# Mutating a nanobody against adenylate cyclase

The target is adenylate cyclase from Streptomycetaceae: MSNEIERKFLAPVTGPFSEIPATPVQQGYLARGENEEARVRRQGDEYTLAVKKGRGIKRQEFEIAIGAQEFAVLWPATEGARVSKSRRALPLHDGAIAYVDVFEGHLAPLATVEVEFGSEEEAWAFEPPEWFGPEVTGDDRYANANLSSSGAPPAPSPTGQR

The starting nanobody, numbered sequentially like the target: QVQLQESGGGLVQAGGSLRLSCAASGNVEDIGGMGWYRQAPGKEREFVAGIGRFGTFYADSVKGRFTISRDNAKNTVYLQMNSLKPEDTAVYYCAAQIRGPHPRYWGQGTQVTVSS

Co-folded model of the target and the binder:
């Protein structure tokens, strides 16, 4: 078990991260509730099963490594609740890592960037680079669990915000 | 330019409570987040609590005892400090973060002293 502390932003589909090799990510949801979710994920050759509890910037995460066979057994149960994306890990100047996801399929051309933090002070104090788009931390429309079944939300309003 | 004014400090017995306030003035529309730091004599300034648009943040040493909140109409943040301990004794500073790569603004500080 660990606490996950992260902030999430919209991202451009290209940017300073574009030359970094992408890792394919497939994830599907076995259960989704107001304050909990269970999912399986393939990221490159790594497979995981995770349960997350809580809402907002800080959630509890219970994650285990699984094998390809376990993933294959569980994957059909996720039908209708899946996301596919390419993930790039870009080191930032302050030592944080930006995880840039470019979504595929029904979610294209959505892109997001997430930053994970070791402490709540680091999360609060983090100054996003200018290329980050609007912050969507805690906006349920951009939670992967909701994206898996609802499609991409509309872009933030262009009126007075371009 | 943002100006921050703290109030509510004082002397309190261990186990007691205090509520700090920090009123922001000036270009308050530029503020992205507000928070509290504290500095005991001979120590570095340390994070206590922060509040932004998307949530609240706490140092491990104060979780469950302190609560940060904001009144946007008054541009004021509050720090409710319960179950105070002598180790909470410090000067408490309000901090404001401007969006982007801008310096953090600081208040003058307010003394909190917790007697055993």
């Amino acid at each position: 078990m660990s606490n996950e502390i992260e902030r999430k932003f919209l991202a451009p589909v290209t940017g300073p991260f574009s030359e970094i090799p992408a890792t394919p990510v497939q994830q599907g949801y076995l259960a989704r509730g107001e304050n909990e979710e269970a999912r399986v994920r393939r990221q490159g050759d790594e497979y995981t099963l995770a349960v997350k509890k809580g809402r907002g910037i800080k959630r509890q995460e219970f994650e285990i490594a699984i094998g390809a066979q376990e993933f294959a057994v569980l994957w059909p149960a996720t039908e209708g609740a899946r996301v596919s994306k390419s993930r790039r890990a870009l080191p930032l100047h302050d030592g944080a890592i930006a995880y840039v996801d470019v979504f595929e399929g029904h979610l294209a051309p959505l892109a997001t960037v997430e930053v994970e933090f070791g402490s709540e002070e680091e999360a609060w104090a983090f100054e996003p680079p200018e290329w980050f788009g609007p912050e969507v931390t805690g906006d349920d429309r951009y939670a992967n669990a909701n994206l898996s079944s609802s499609g991409a939300p509309p872009a933030p309003s262009p009126t007075g915000q371009r | 330019q943002v100006q921050l004014q703290e109030s509510g400090g004082g002397l309190v017995q261990a186990g007691g409570s205090l509520r700090l306030s920090c009123a922001a003035s000036g270009n308050v529309e530029d503020i992205g987040g507000m928070g509290w730091y504290r500095q005991a004599p001979g120590k570095e300034r340390e994070f206590v609590a922060g509040i932004g648009r998307f949530g609240t943040f706490y140092a491990d040493s104060v979780k469950g005892r302190f609560t940060i909140s904001r009144d946007n109409a008054k541009n004021t943040v509050y720090l409710q400090m319960n179950s105070l301990k002598p180790e909470d004794t410090a000067v408490y500073y309000c901090a404001a973060q401007i969006r982007g790569p801008h310096p953090r603004y600081w208040g003058q500080g307010t003394q909190v002293t917790v007697s055993s």

All structures and binding effects here are computed by a model, not measured.

## Step 1: G50N

For this binder, G50N is predicted to hinder binding severely. Gly50, in CDR2, only grazes the target's Trp124, and with asparagine the model finds no reliable pose. Glycine has no side chain, so it may be leaving room that the bulky indole ring needs. The starting design remains the current lead.

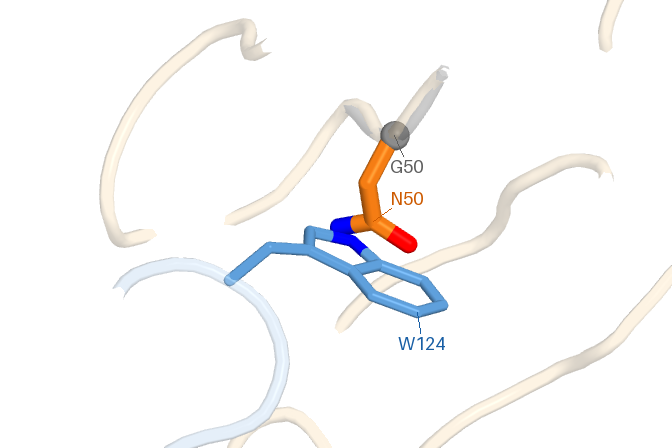
G50N laid onto the earlier pose near target Trp124, with the old residue gray, the new one orange and the target blue. These views use one predicted model apiece and draw its polar contacts as dashes; some don't hold up in repeat predictions, and the text doesn't count them.

## Step 2: G50S and I98V

With G50S and I98V, the nanobody is predicted to bind far more loosely. Ile98, in CDR3, only brushes the target's Glu127, and the variant has no dependable pose. Even serine may be too large at position 50, though I98V could share the blame.

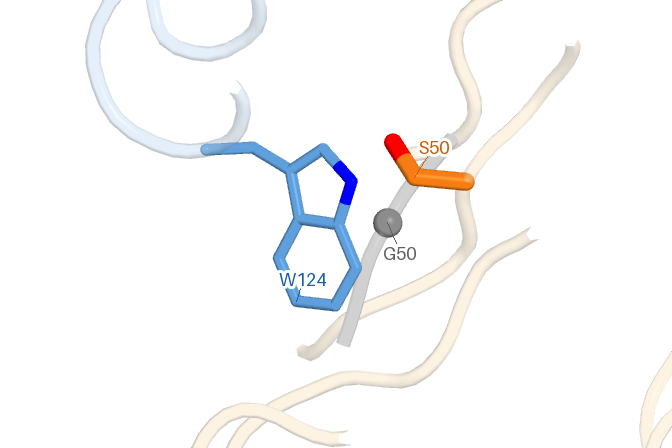
G50S near target Trp124.

## Step 3: G35F and I51V

Predicted binding by the G35F/I51V variant trails the current lead by far. Gly35 in CDR1 and Ile51 in CDR2 both skim the target's Trp124, and no convincing complex forms once they change. Adding a ring is more drastic than removing a methyl group, so crowding by Phe35 is the likelier cause.

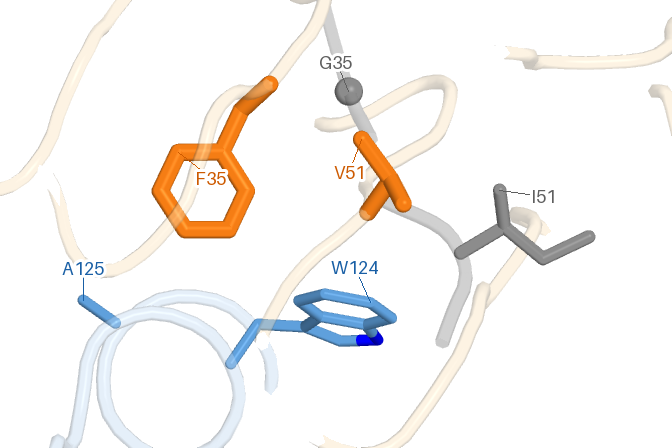
G35F and I51V near target Trp124 and Ala125.

## Step 4: Q97R

Incorporating Q97R is expected to boost affinity. Like glutamine, this CDR3 arginine packs against the target's Trp124 and hydrogen-bonds to its backbone.

The differences lie elsewhere. The binder's Tyr37 moves its hydrogen bond from Glu121 to Trp124 but stops packing on that ring, and its Pro101 now rests on Glu127. Its Lys63 also loses a close approach to the target's like-charged Lys58. A positive side chain plausibly suits this glutamate-rich surface. Q97R joins the current lead.

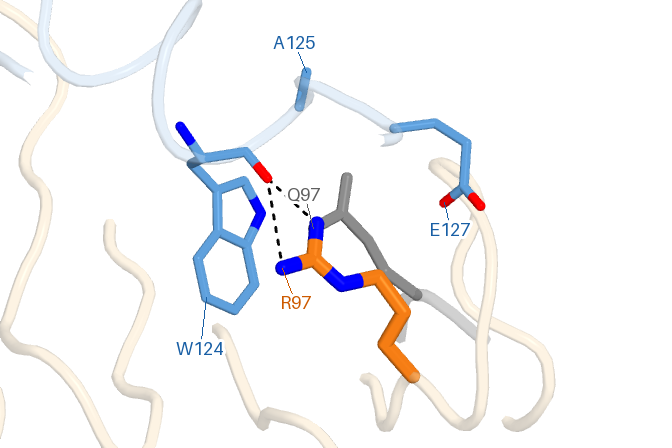
Q97R with target Trp124, Ala125 and Glu127.

## Step 5: D30S, F54W and F57P

The D30S/F54W/F57P variant shows greatly reduced predicted binding. Asp30, in CDR1, has no lasting contact. In CDR2, Phe54 lies against the target's Glu135 and Thr137, while Phe57 covers its Ile57, Glu120, Ala123 and Trp124. Proline would remove that broad cover and constrain the backbone, which may explain the lack of a reliable pose, although the larger Trp54 could contribute.

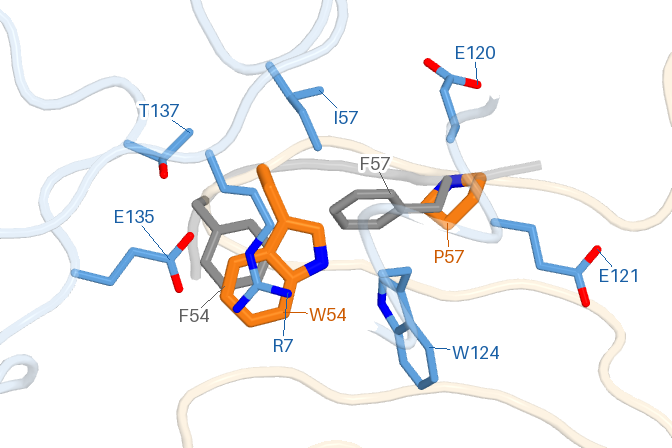
F54W and F57P with target Arg7, Ile57, Glu120, Trp124, Glu135 and Thr137.

## Step 6: G33Q

For the G33Q variant, the modelled interface binds far worse. Gly33, in CDR1, makes only glancing contact with the target's Trp124, and glutamine leaves the model unable to place the binder confidently. The longer side chain seemingly does not fit the current lead's arrangement.

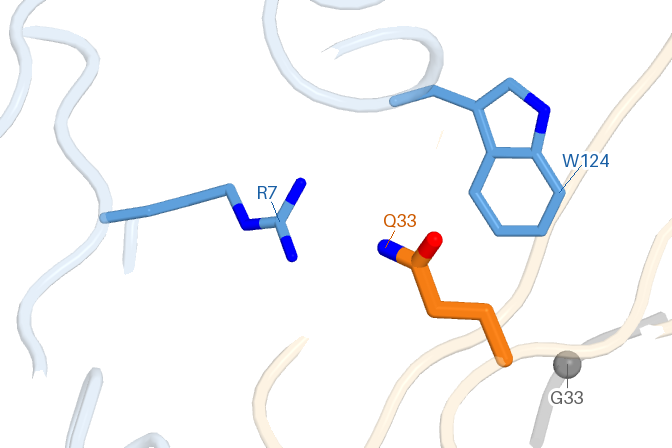
G33Q near target Arg7 and Trp124.

## Step 7: F57A and P103G

For this binder, F57A with P103G is predicted to hinder binding. Ala57 still reaches the target's Glu120 but gives up Ile57, Ala123 and Trp124. Position 103, in CDR3, makes no steady contact either way.

The binder shifts. Its Met34 backbone bonds to Trp124 and its Tyr37 returns to Glu121, but Phe54 leaves Glu135 and Pro101 leaves Glu127. Losing the aromatic ring is the probable cost, and the pair is dropped.

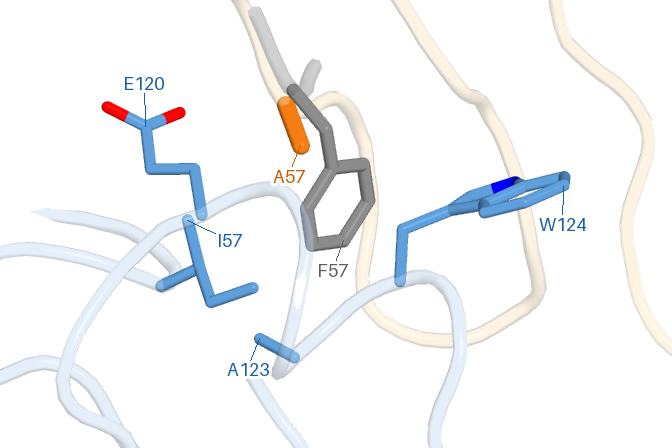
F57A with target Ile57, Glu120, Ala123 and Trp124.

## Step 8: D30S

With D30S alone, the nanobody is predicted to bind about as tightly as the current lead. Neither aspartate nor serine holds a contact with the target, so this mutation probably did not drive the loss in step 5. It is not kept.

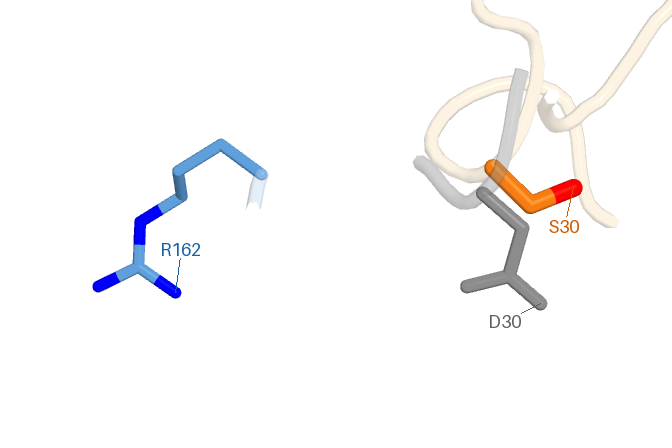
D30S with target Arg162.

## Step 9: G50R, F57Y and R97M

Predicted binding by the G50R/F57Y/R97M variant falls far short of the current lead, with no trustworthy pose. All three positions border the target's Trp124. Arginine at 50 is much larger than the asparagine already rejected there, making crowding a reasonable guess. The effects of Tyr57's added hydroxyl and the lost charge at 97 cannot be separated from it.

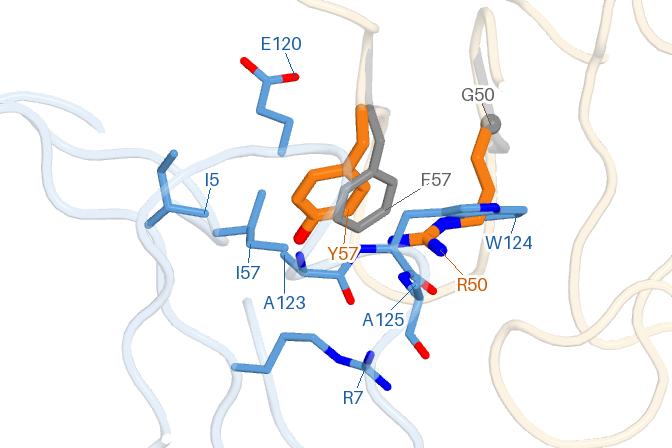
F57Y and G50R laid onto the earlier pose, with target Arg7, Ile57, Glu120 and Trp124.

## Step 10: G35M, F57W and R97M

Incorporating G35M, F57W and R97M is expected to reduce affinity sharply. No reliable complex emerges. Two side chains grow beside the target's Trp124, and methionine at 97 cannot supply arginine's side-chain hydrogen bond to that residue's backbone. Any of these changes might be responsible.

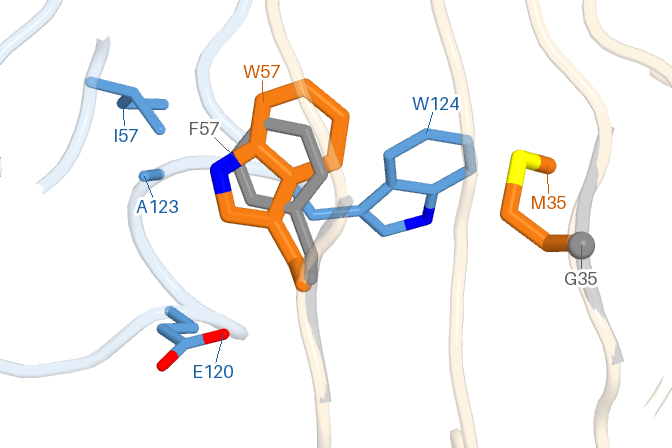
F57W and G35M laid onto the earlier pose, with target Ile57, Glu120, Ala123 and Trp124.

## Step 11: G33Q and G52I

The G33Q/G52I variant shows improved predicted binding. Both glycines only grazed the target's Trp124. Now Gln33 packs against it and hydrogen-bonds to Arg7, while Ile52, in CDR2, packs on Thr137.

The pose shifts: the binder's Phe54 moves from Glu135 and Thr137 to Gly138 and Asp139, Phe57 gains Arg7, and Arg97 releases the Trp124 backbone. G33Q alone was strongly disfavored on this same lead, so Ile52 appears to support a pose in which glutamine fits. A rejected mutation can be worth retesting with a partner. Both join the current lead.

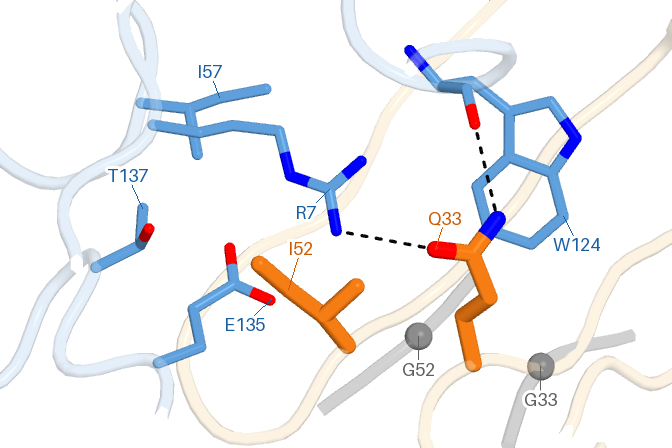
G52I and G33Q with target Arg7, Trp124, Glu135 and Thr137.

## Step 12: G35S, R53Y and R97E

For the G35S/R53Y/R97E variant, the modelled interface binds far worse and has no dependable pose. In the current lead, Arg97 forms a salt bridge with the target's Glu127, which glutamate would turn into repulsion. That is a plausible cause, but Ser35 also adds bulk near Trp124, and Tyr53 replaces a CDR2 arginine that has no steady contact.

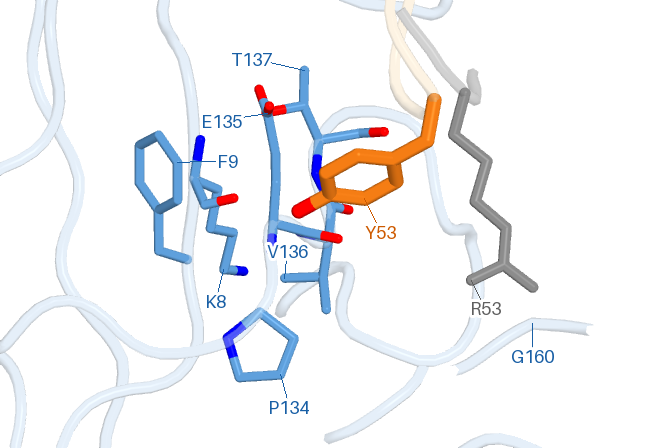
R53Y laid onto the earlier pose, with target Phe9, Pro134, Glu135 and Thr137.

## Step 13: I51F, R53F and G55F

For this binder, combining I51F, R53F and G55F is predicted to hinder binding severely. Ile51 skims the target's Trp124, Gly55 skims its Ile57, and Arg53 holds no contact. Three new rings may overcrowd or distort CDR2, but without a credible pose the cause stays uncertain.

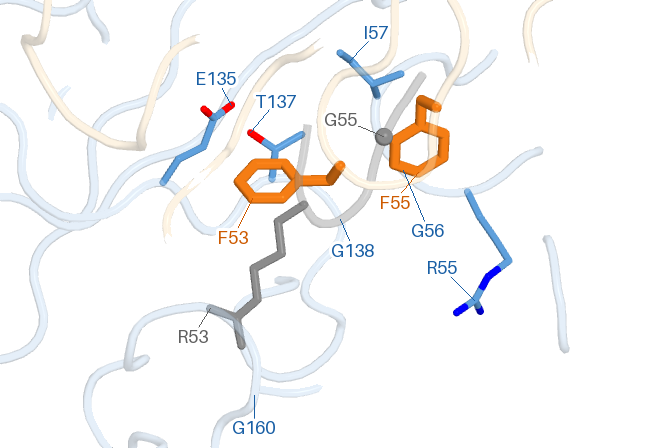
G55F and R53F with target Arg55, Ile57, Glu135 and Thr137.

## Step 14: E29Y and R53H

With E29Y and R53H, the nanobody is predicted to bind more loosely. Neither original residue has a lasting contact. Tyr29, in CDR1, now brushes the target's Pro158 and His53 packs on Gly160, but Gln33 loses its hydrogen bond to Arg7. Light contacts near the end of the target chain seem a poor exchange for that bond, and the pair is dropped.

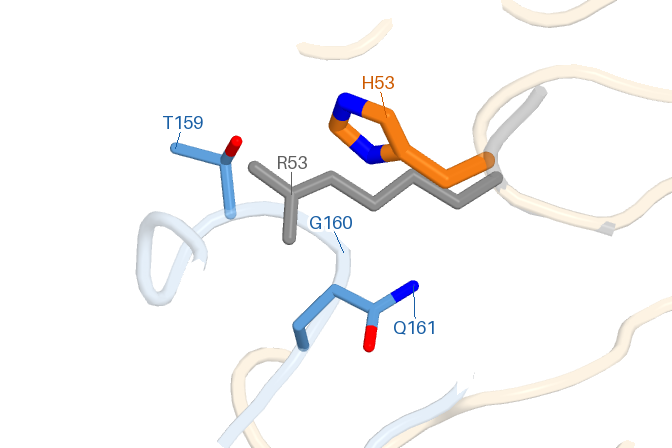
R53H with target Thr159, Gly160 and Gln161.

## Step 15: G50P and R53W

Predicted binding by the G50P/R53W variant lags far behind the current lead, and the model cannot settle on a pose. Proline fills space beside the target's Trp124 and restricts the backbone, consistent with a need for glycine at 50. The bulky Trp53 may also interfere.

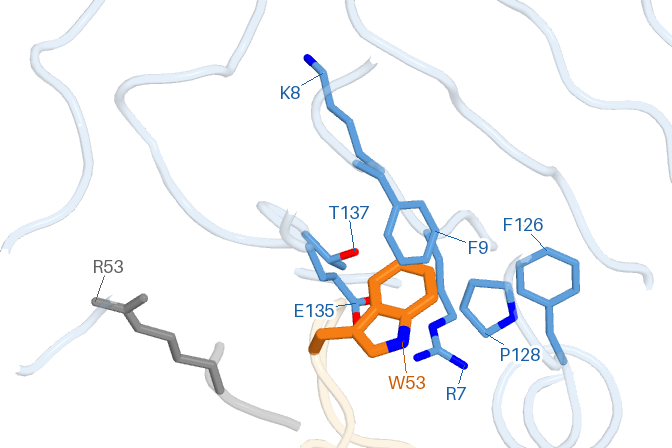
R53W laid onto the earlier pose, with target Arg7, Phe9, Glu135 and Thr137.

## Step 16: I51A, F54I and P103G

Incorporating I51A, F54I and P103G is expected to boost affinity. Their own contacts change little: Ala51 still grazes the target's Trp124, Ile54 keeps Gly138 and Asp139, and Gly103 has no steady partner.

Elsewhere, the binder's Arg99 gains hydrogen bonds to the backbone of Pro129 and Phe132, and Tyr37 packs on Trp124 again. Arg97 stops packing on Glu127, as does Pro101 on Glu130. Smaller residues and a more flexible CDR3 may let the loops settle, though no single mutation can be credited. All three join the current lead.

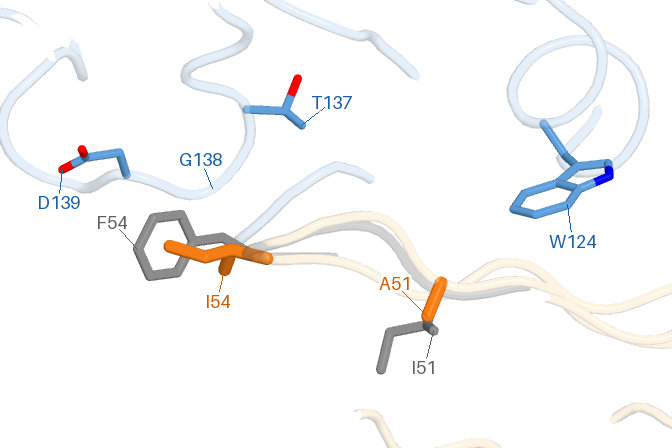
F54I and I51A with target Trp124, Thr137, Gly138 and Asp139.

## Step 17: D30S and I54F

The D30S/I54F variant shows essentially unchanged predicted binding. Ser30 gains a contact with the target's Gly160, the restored Phe54 covers Gly138 and Asp139 as isoleucine does, and Tyr37 loses its packing on Trp124. This suggests that F54I was not the main source of the previous gain. The current lead stays.

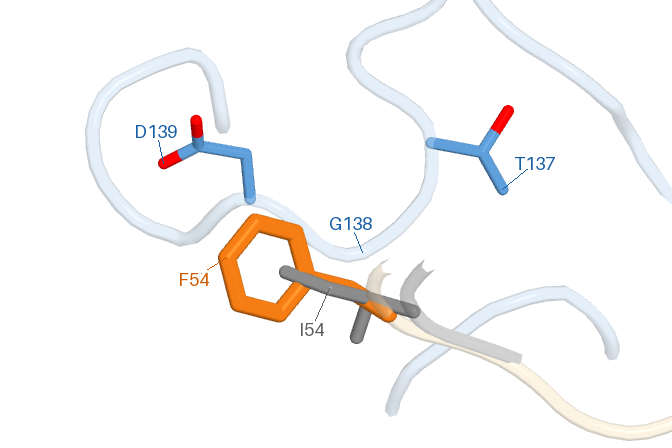
I54F with target Thr137, Gly138 and Asp139.

## The resulting design

The best design comes from step 16 and carries G33Q, I51A, G52I, F54I, Q97R and P103G. It is predicted to bind far better than the starting nanobody, with a confidently modelled interface.

Its sequence is: QVQLQESGGGLVQAGGSLRLSCAASGNVEDIGQMGWYRQAPGKEREFVAGAIRIGTFYADSVKGRFTISRDNAKNTVYLQMNSLKPEDTAVYYCAARIRGPHGRYWGQGTQVTVSS

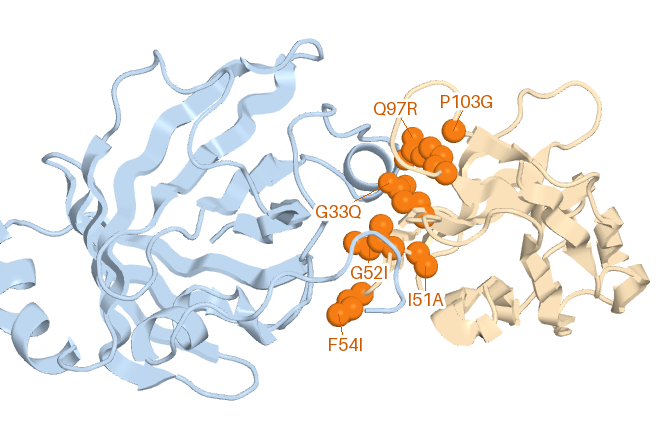
The final complex, with the target pale blue, the binder pale orange and the mutated side chains as orange spheres.

## What this target wants from a binder

The predictions favor a close fit around the target's Trp124, supplied by the binder's Gln33, Phe57 and framework residues Tyr37 and Phe47. Phenylalanine at 57 also spans the target's Arg7, Ile57, Glu120 and Ala123. Glutamine at 33 bonds to Arg7 and the Trp124 backbone, but is favored only alongside Ile52, which packs on Thr137. At 54, either isoleucine or phenylalanine can cover Gly138 and Asp139.

Around this core, the models favor positive side chains that meet carboxylates or backbone oxygens. The binder's Lys63 pairs with Glu120, which Tyr58 also holds through a backbone hydrogen bond, and Arg53 pairs with Asp139. Arg97 bonds to the backbone of Ala125 despite lying near the like-charged Arg7, and Arg99 to that of Pro129, Phe132 and Gly133.

The predictions argue against replacing Gly50 or Gly35, where light contact with Trp124 probably means little room to spare. They also disfavor variants that lose Phe57, put a ring at 53 or remove the positive charge at 97. Apart from G50N, those mutations were tested only in combinations, so each warning is provisional.